Mutations at the interface of an antibody Fv and a DUF6894 protein

Our starting design is an antibody Fv that sits across the strands, a loop and a helix of a DUF6894 family protein from Roseovarius.

The target: MAHFYFDVNDGRKRSVDDYGVTYNIKDEAKQAAMRELSLIIRDDLPDGERANYVVTVRDETSTPIYVVMAAVMGESLLEYT

The starting design: VH: QVQLVQSGAEVKKPGSSVKVSCKASGGTFSYDHVSWVRQAPGQGLEWMGWINAYDGYANYAQKFQGRVIITADESSNTAYMELNSLKSEDTAVYYCAKPGDRSRSPILRNLDKRIDIWGQGTMVTVSS VL: DIVLTQTPLSLPVSLGDQASISCRSSQSLLNEDGDTFLHWYLQKPGQSPKLLIYKVSNRESGVPDRFSGSGSGTDFTLKISRVEAEDLGVYFCSQVAKGGIMTFGAGTKLELK

In silico complex, binder last:
Amino acid sequence: MAHFYFDVNDGRKRSVDDYGVTYNIKDEAKQAAMRELSLIIRDDLPDGERANYVVTVRDETSTPIYVVMAAVMGESLLEYT
Amino acid sequence: QVQLVQSGAEVKKPGSSVKVSCKASGGTFSYDHVSWVRQAPGQGLEWMGWINAYDGYANYAQKFQGRVIITADESSNTAYMELNSLKSEDTAVYYCAKPGDRSRSPILRNLDKRIDIWGQGTMVTVSS
Amino acid sequence: DIVLTQTPLSLPVSLGDQASISCRSSQSLLNEDGDTFLHWYLQKPGQSPKLLIYKVSNRESGVPDRFSGSGSGTDFTLKISRVEAEDLGVYFCSQVAKGGIMTFGAGTKLELK
């Protein structure tokens, strides 16, 4: 079992996790990071047509061990005058 | 929408222990950390520690190290704070508190490190 | 531990007055990531504390705009532009340090003259 920390960068601000979550193995923490990314995108949709999200997993020594990223981009296909 | 409902008031003798419960209603603790904060009569607020109810990982204020045990039972959706070797200066209202349910992401709920859902408080009186 | 010192401890006011409450920390609350987790709570008699302002200057949902927070480093201020009866009670500043370690100021009682 190990304790992992999940930091978030939403393209404007980096948020550092001071609490962490304990998992049995590293792969569970990676899956959690993927799940967190999807939840963040759902709840934090951008005002503009672009957003970038990064979730970084750190171990107990504060060492980054995994990163998951997503970009959300929208574009109008029709121009109106 | 989540409410925290605490156990009832207690009167204790010096040297004994107290265990206060905090149940989430209208939701679950999920991956949230649950903090315990006390307030002696006419005094300010004093943080005691937090627990992550999912994994049972707890962090304690240095003042309470060795005297406080914070636990959680995920199946009953309840957190507990046990304070041992009670003294008269432990007479206080004890609160549980957690981040609000503004997001499905525990990380987003903890982003600002604020606690905004509080239990009603539990008065513990220590007298001989 | 980080100590928060509030002044004044008691602030008598008339309704409609402007009020100002100070919170001073024993060390800078600006962390390595540029965040300051300095929060303000109001506790009315017989009630649990309620969050008003988070991260120095952000109003919690439902908090009137007559409340404002400001400050940086070690010095922080909560202002109420026009005190209303519902604003009476005890105001606490709090900080959250690394590891989720919290401390609170001793409180400032806002009360009628």

Heavy CDR-H1 and CDR-H2 meet target Tyr19 through Thr22. The long CDR-H3 reaches from the target's loop to its helix, between Glu36 and Asp43, while aspartates in light CDR-L1 pair with target Lys13 and Arg14. Binder residues are called heavy or light, numbered sequentially along each chain. Every structure and change in binding here is computed, not measured.

1. Do methionine in place of heavy Ser105, aspartate in place of heavy Leu108 and tyrosine in place of light Asp33 weaken or strengthen the grip? They weaken it, by prediction. The original residues hydrogen-bond to target Glu36, rest against Ile40 and pair with Arg14, respectively. The mutant has no reliable placement, so we can only suspect lost polar partners or a charge beside a hydrophobic side chain.

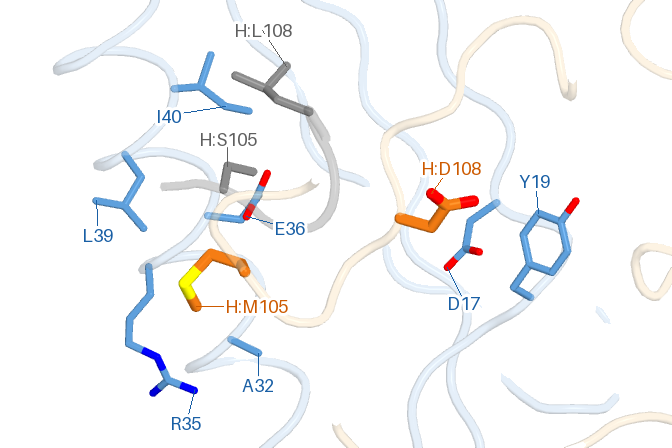
Heavy Met105 and Asp108 near target Glu36, Leu39 and Ile40, with old side chains gray, new ones orange and target residues blue. Here and below, any dashes link polar atoms that lie close in one sampled model; a bond that most other predictions lack is treated as absent in the text.

2. With asparagine in place of heavy Tyr31, does the antibody bind more or less avidly? Apparently neither; predicted binding looks unchanged. Tyrosine leans on target Val21, which the smaller asparagine only grazes, so that contact seems to matter little. We keep the starting design.

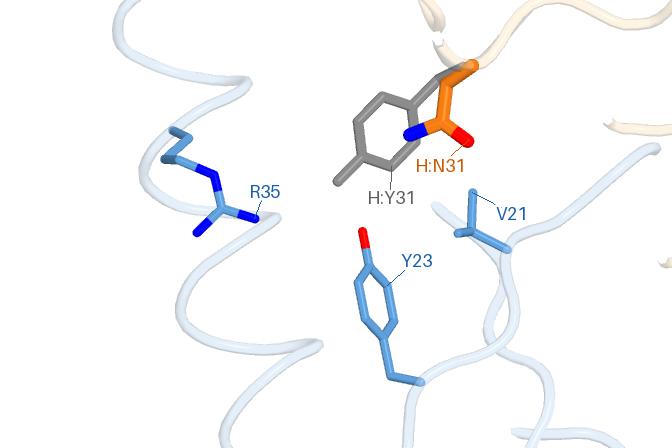
Asparagine in place of heavy Tyr31, near target Val21, Tyr23 and Arg35.

3. Would leucine in place of heavy Tyr57, tyrosine in place of heavy Ser105 and methionine in place of heavy Ile107 make a better binder? Probably not; the prediction is about the same. Tyr105 trades a hydrogen bond to target Glu36 for one to Asp44, and Met107 stays against target Phe6 and Glu36. Leu57 scarcely reaches target His3. Gains and losses may cancel, and nothing is kept.

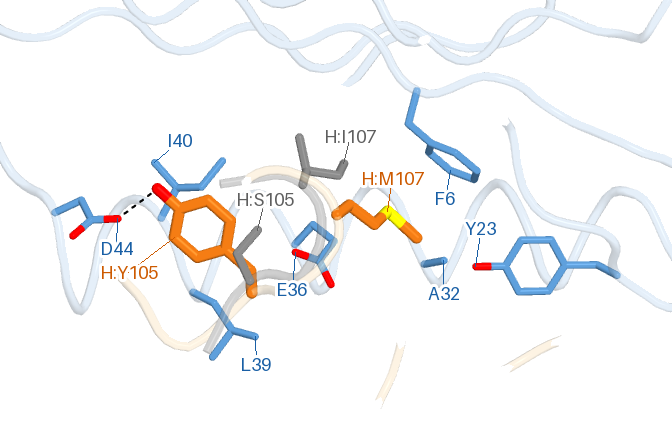
Heavy Tyr105 and Met107 among target Phe6, Glu36, Leu39, Ile40 and Asp44.

4. Does binding go down with isoleucine in place of both heavy Tyr57 and heavy Leu108, and lysine in place of light Asp33? Yes, predicted binding falls sharply. No dependable complex emerges. Lysine would turn a salt bridge with target Arg14 into repulsion, but altered packing at target His3 and Ile40 could share the blame.

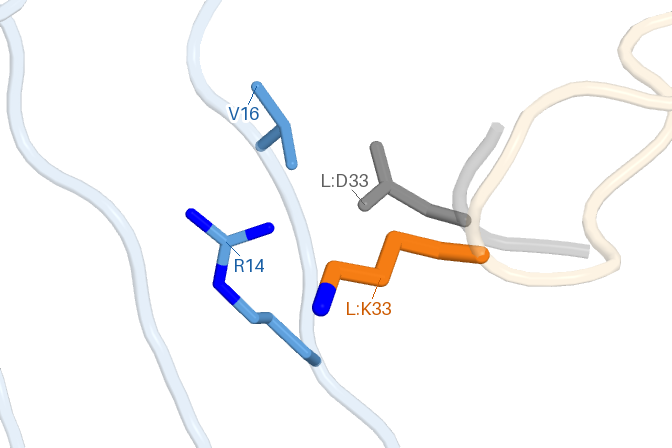
Lysine in place of light Asp33, laid onto the earlier pose beside target Arg14 and Val16.

5. Is there any benefit from asparagine in place of heavy Asp55? None; it is a large predicted liability. Aspartate hydrogen-bonds to the backbone and side chain of target Thr22, whereas the mutant's position is uncertain. Asparagine is nearly the same size, suggesting that this site needs the carboxylate's charge or its ability to accept hydrogen bonds.

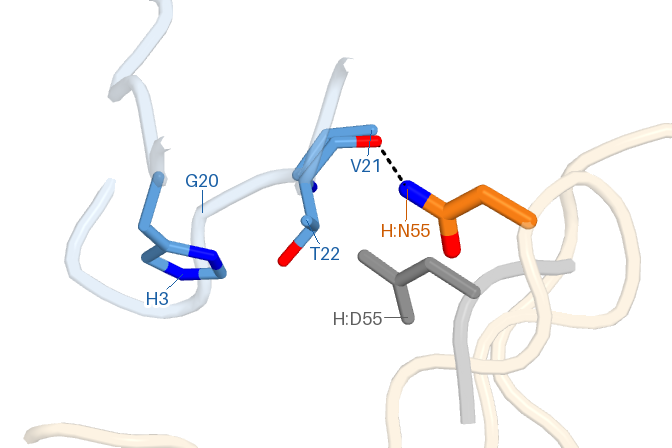
Asparagine in place of heavy Asp55, near target Gly20, Val21 and Thr22.

6. Is it bad news to put serine in place of heavy Tyr57, arginine in place of heavy Asn110 and serine in place of light Asp35? Neither good nor bad, the prediction says. Arg110 adds a salt bridge to target Asp17, perhaps offsetting lost packing on target His3 and lost bridges to target Lys13 and Arg14. The starting design stands.

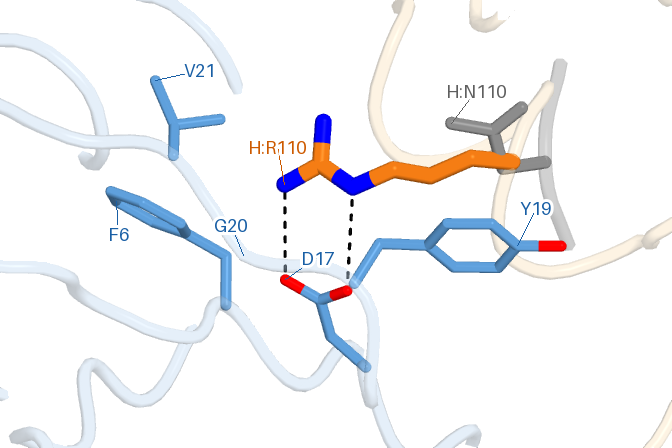
Arginine in place of heavy Asn110, near target Asp17 and Tyr19.

7. Do aspartate in place of heavy Asn52, phenylalanine in place of heavy Tyr54 and histidine in place of heavy Ser105 loosen or tighten the grip? They greatly loosen the predicted grip. Hydrogen bonds to the target's Gly20 backbone and Glu36 are at stake, as is packing on its Val21. Without a trustworthy structure, we cannot say which suffers.

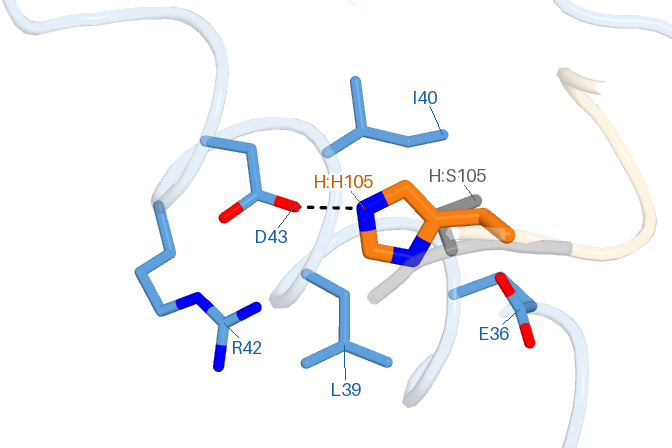
Histidine in place of heavy Ser105, near target Glu36, Leu39 and Asp43.

8. With arginine in place of heavy Tyr31, aspartate in place of heavy Ser105 and isoleucine in place of light Ala97, is binding more or less avid? Less avid, it seems from the prediction. Tyr31 lies against target Val21, Ser105 bonds to target Glu36, and Ala97 skims target Asp18. The new contacts are unresolved, though aspartate plausibly suits the acidic helix poorly.

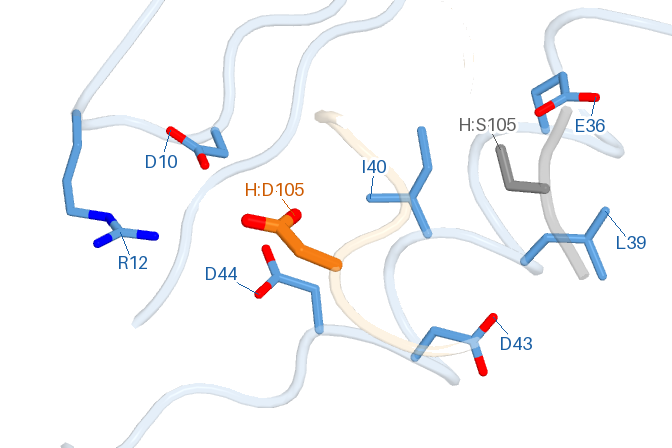
Aspartate in place of heavy Ser105, laid onto the earlier pose near target Glu36, Asp43 and Asp44.

9. Would glycine in place of heavy Lys113 improve the binder? Probably yes; predicted binding improves. The salt bridge to target Asp18 disappears, as does heavy Leu108's packing on target Ile40. However, heavy Tyr54 now meets target Tyr23, heavy Ile107 meets target Asp17, and heavy Leu111 makes a backbone hydrogen bond to target Tyr19. Glycine may let the loop settle differently. This becomes the best design so far.

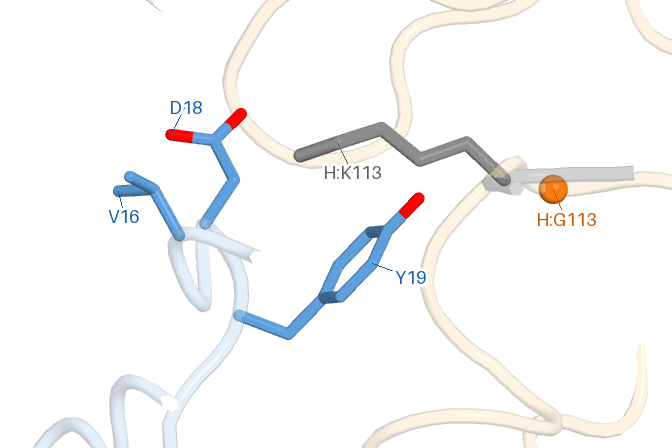
Glycine in place of heavy Lys113, near target Val16, Asp18 and Tyr19.

10. Does binding drop with arginine in place of heavy Gly113? Yes, it is predicted to drop. The bridge to target Asp18 returns, but heavy Ile107 leaves target Asp17 and heavy Leu111 loses its bond to target Tyr19. In this setting, the bridge seems not to repay the rearrangement. Glycine stays.

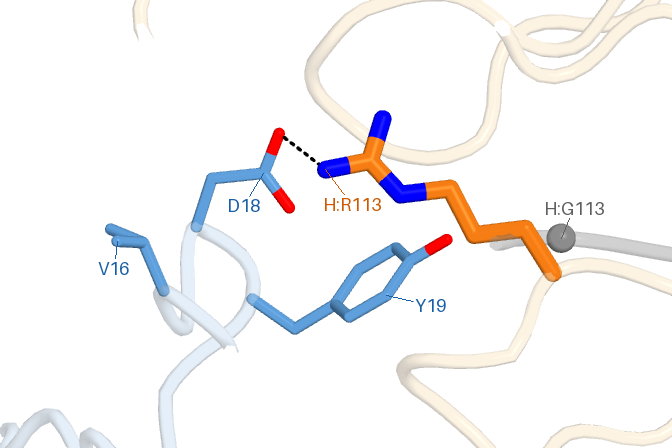
Arginine in place of heavy Gly113, near target Val16, Asp18 and Tyr19.

11. Do we gain anything from aspartate in place of heavy Ser103? No benefit and no harm are predicted. A hydrogen bond to target Asp43 gives way to neighboring negative charges. That sounds costly, and the contacts do not explain why it is tolerated. We retain serine.

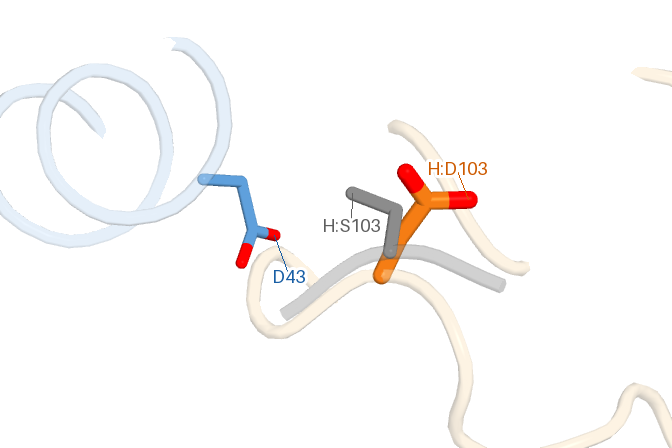
Aspartate in place of heavy Ser103, beside target Asp43.

12. Are tyrosine in place of heavy Asp55, tryptophan in place of heavy Tyr57 and serine in place of heavy Pro106 bad news? Yes, very bad news for predicted binding. The antibody finds no convincing seat. Losing the carboxylate at target Thr22 echoes design 5, although a larger ring at target His3 or a looser loop near target Glu36 may contribute.

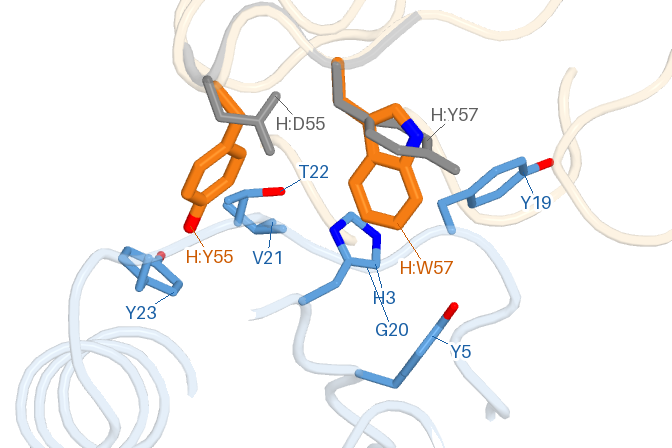
Heavy Tyr55 and Trp57, laid onto the earlier pose near target His3, Val21 and Thr22.

13. Do aspartate in place of heavy Ser103, phenylalanine in place of heavy Pro106 and arginine in place of heavy Gly113 weaken or strengthen the grip? They strengthen it, as computed. Where proline only brushes the helix, Phe106 nestles against target Phe6, Val21 and Glu36, with a backbone hydrogen bond to Glu36. Arg113 bonds to target Asp18 and the Val16 backbone, while Asp103 hardly meets target Asp43. Since Asp103 alone is neutral and Arg113 alone unfavorable, phenylalanine is the likely driver, possibly in cooperation with them. All three carry forward.

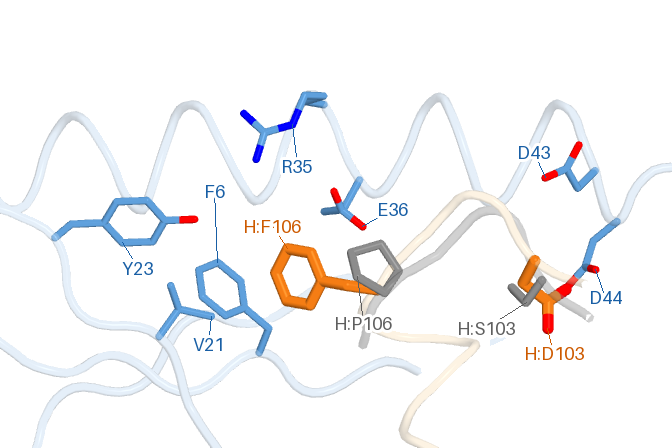
Heavy Phe106 and Asp103 with target Phe6, Val21, Glu36 and Asp43.

14. With aspartate in place of heavy Tyr57, methionine in place of heavy Leu111 and histidine in place of light Gly99, does the antibody bind more or less avidly? More avidly, the prediction suggests. Met111 extends leucine's packing on target Ser15 to Arg14, which also gains a salt bridge from light Asp35. Asp57 largely releases target His3, and His99 keeps glycine's backbone bond to target Asp18. We cannot apportion the credit; all three join the best design so far.

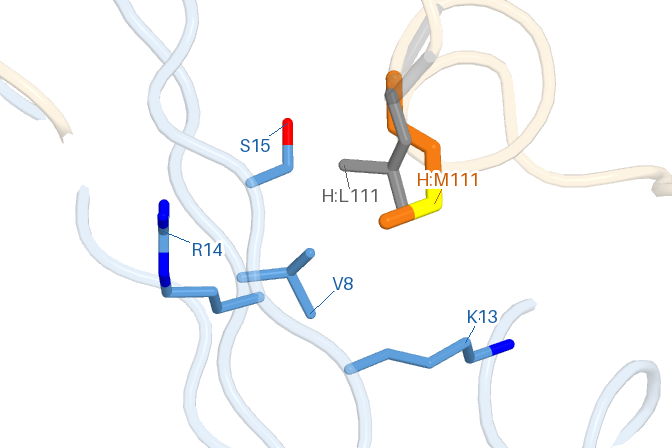
Methionine in place of heavy Leu111, near target Val8, Arg14 and Ser15.

15. Would proline in place of heavy Phe106, phenylalanine in place of light Asp33 and serine in place of light Gly100 make the binder better? Probably not; predicted binding looks far worse. No clear arrangement emerges. Proline removes the ring against target Phe6 and Val21 and cannot donate a backbone hydrogen bond. The light mutations add bulk near target Arg14 and Asp18, so the cause may be shared.

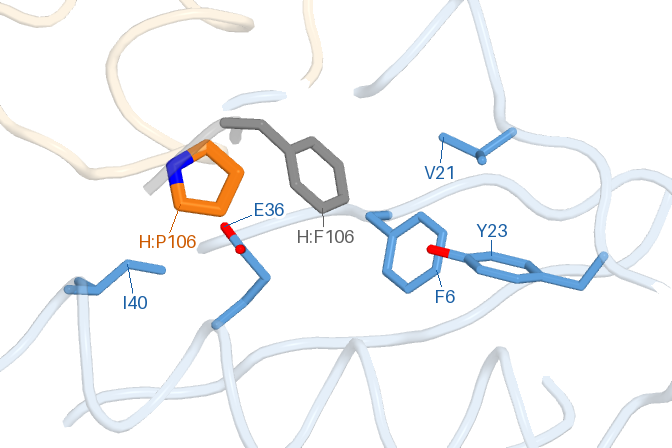
Proline in place of heavy Phe106, laid onto the earlier pose near target Phe6, Val21 and Glu36.

Design 14 is the best overall, with a confidently modelled interface and far better predicted binding than the start. It carries heavy Asp57, Asp103, Phe106, Met111 and Arg113, and light His99.

The final design: VH: QVQLVQSGAEVKKPGSSVKVSCKASGGTFSYDHVSWVRQAPGQGLEWMGWINAYDGDANYAQKFQGRVIITADESSNTAYMELNSLKSEDTAVYYCAKPGDRDRSFILRNMDRRIDIWGQGTMVTVSS VL: DIVLTQTPLSLPVSLGDQASISCRSSQSLLNEDGDTFLHWYLQKPGQSPKLLIYKVSNRESGVPDRFSGSGSGTDFTLKISRVEAEDLGVYFCSQVAKHGIMTFGAGTKLELK

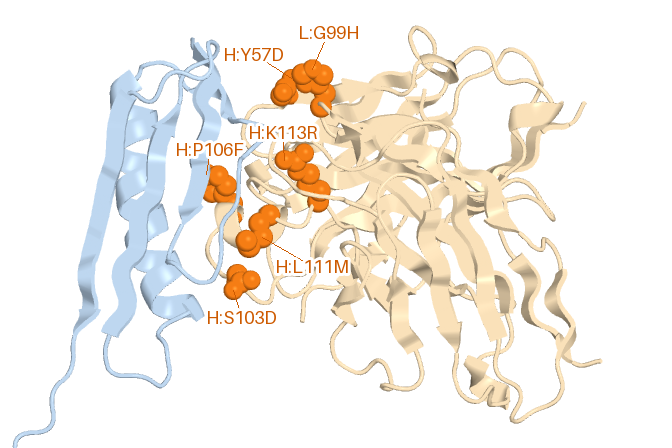
The whole final complex, with the target pale blue, the binder pale orange and side chains that differ from the start as orange spheres.

So what does this target want? The predictions favor a hydrophobic CDR-H3 tip, with an aromatic ring at heavy 106 and aliphatic side chains at heavy 107 and 108 covering target Phe6, Val8, Val21 and Ile40. They favor aspartate at heavy 55, facing the backbone of target Thr22. Along the target's loop, heavy His33 and Trp50 hold target Tyr19, and light Asp33 and Asp35 meet target Arg14. Heavy Met111 and Arg113 fit there too, but are favored only in combination with other mutations. Heavy 31, 57 and 103 appear more forgiving.

The predictions argue against replacing heavy Asp55, even with asparagine. Less certainly, because the mutations come in groups, they discourage aromatic or positive residues at light 33 and acidic ones at heavy 105 or 108. Nor do they reward every salt bridge: its worth seems to depend on how the surrounding loop fits.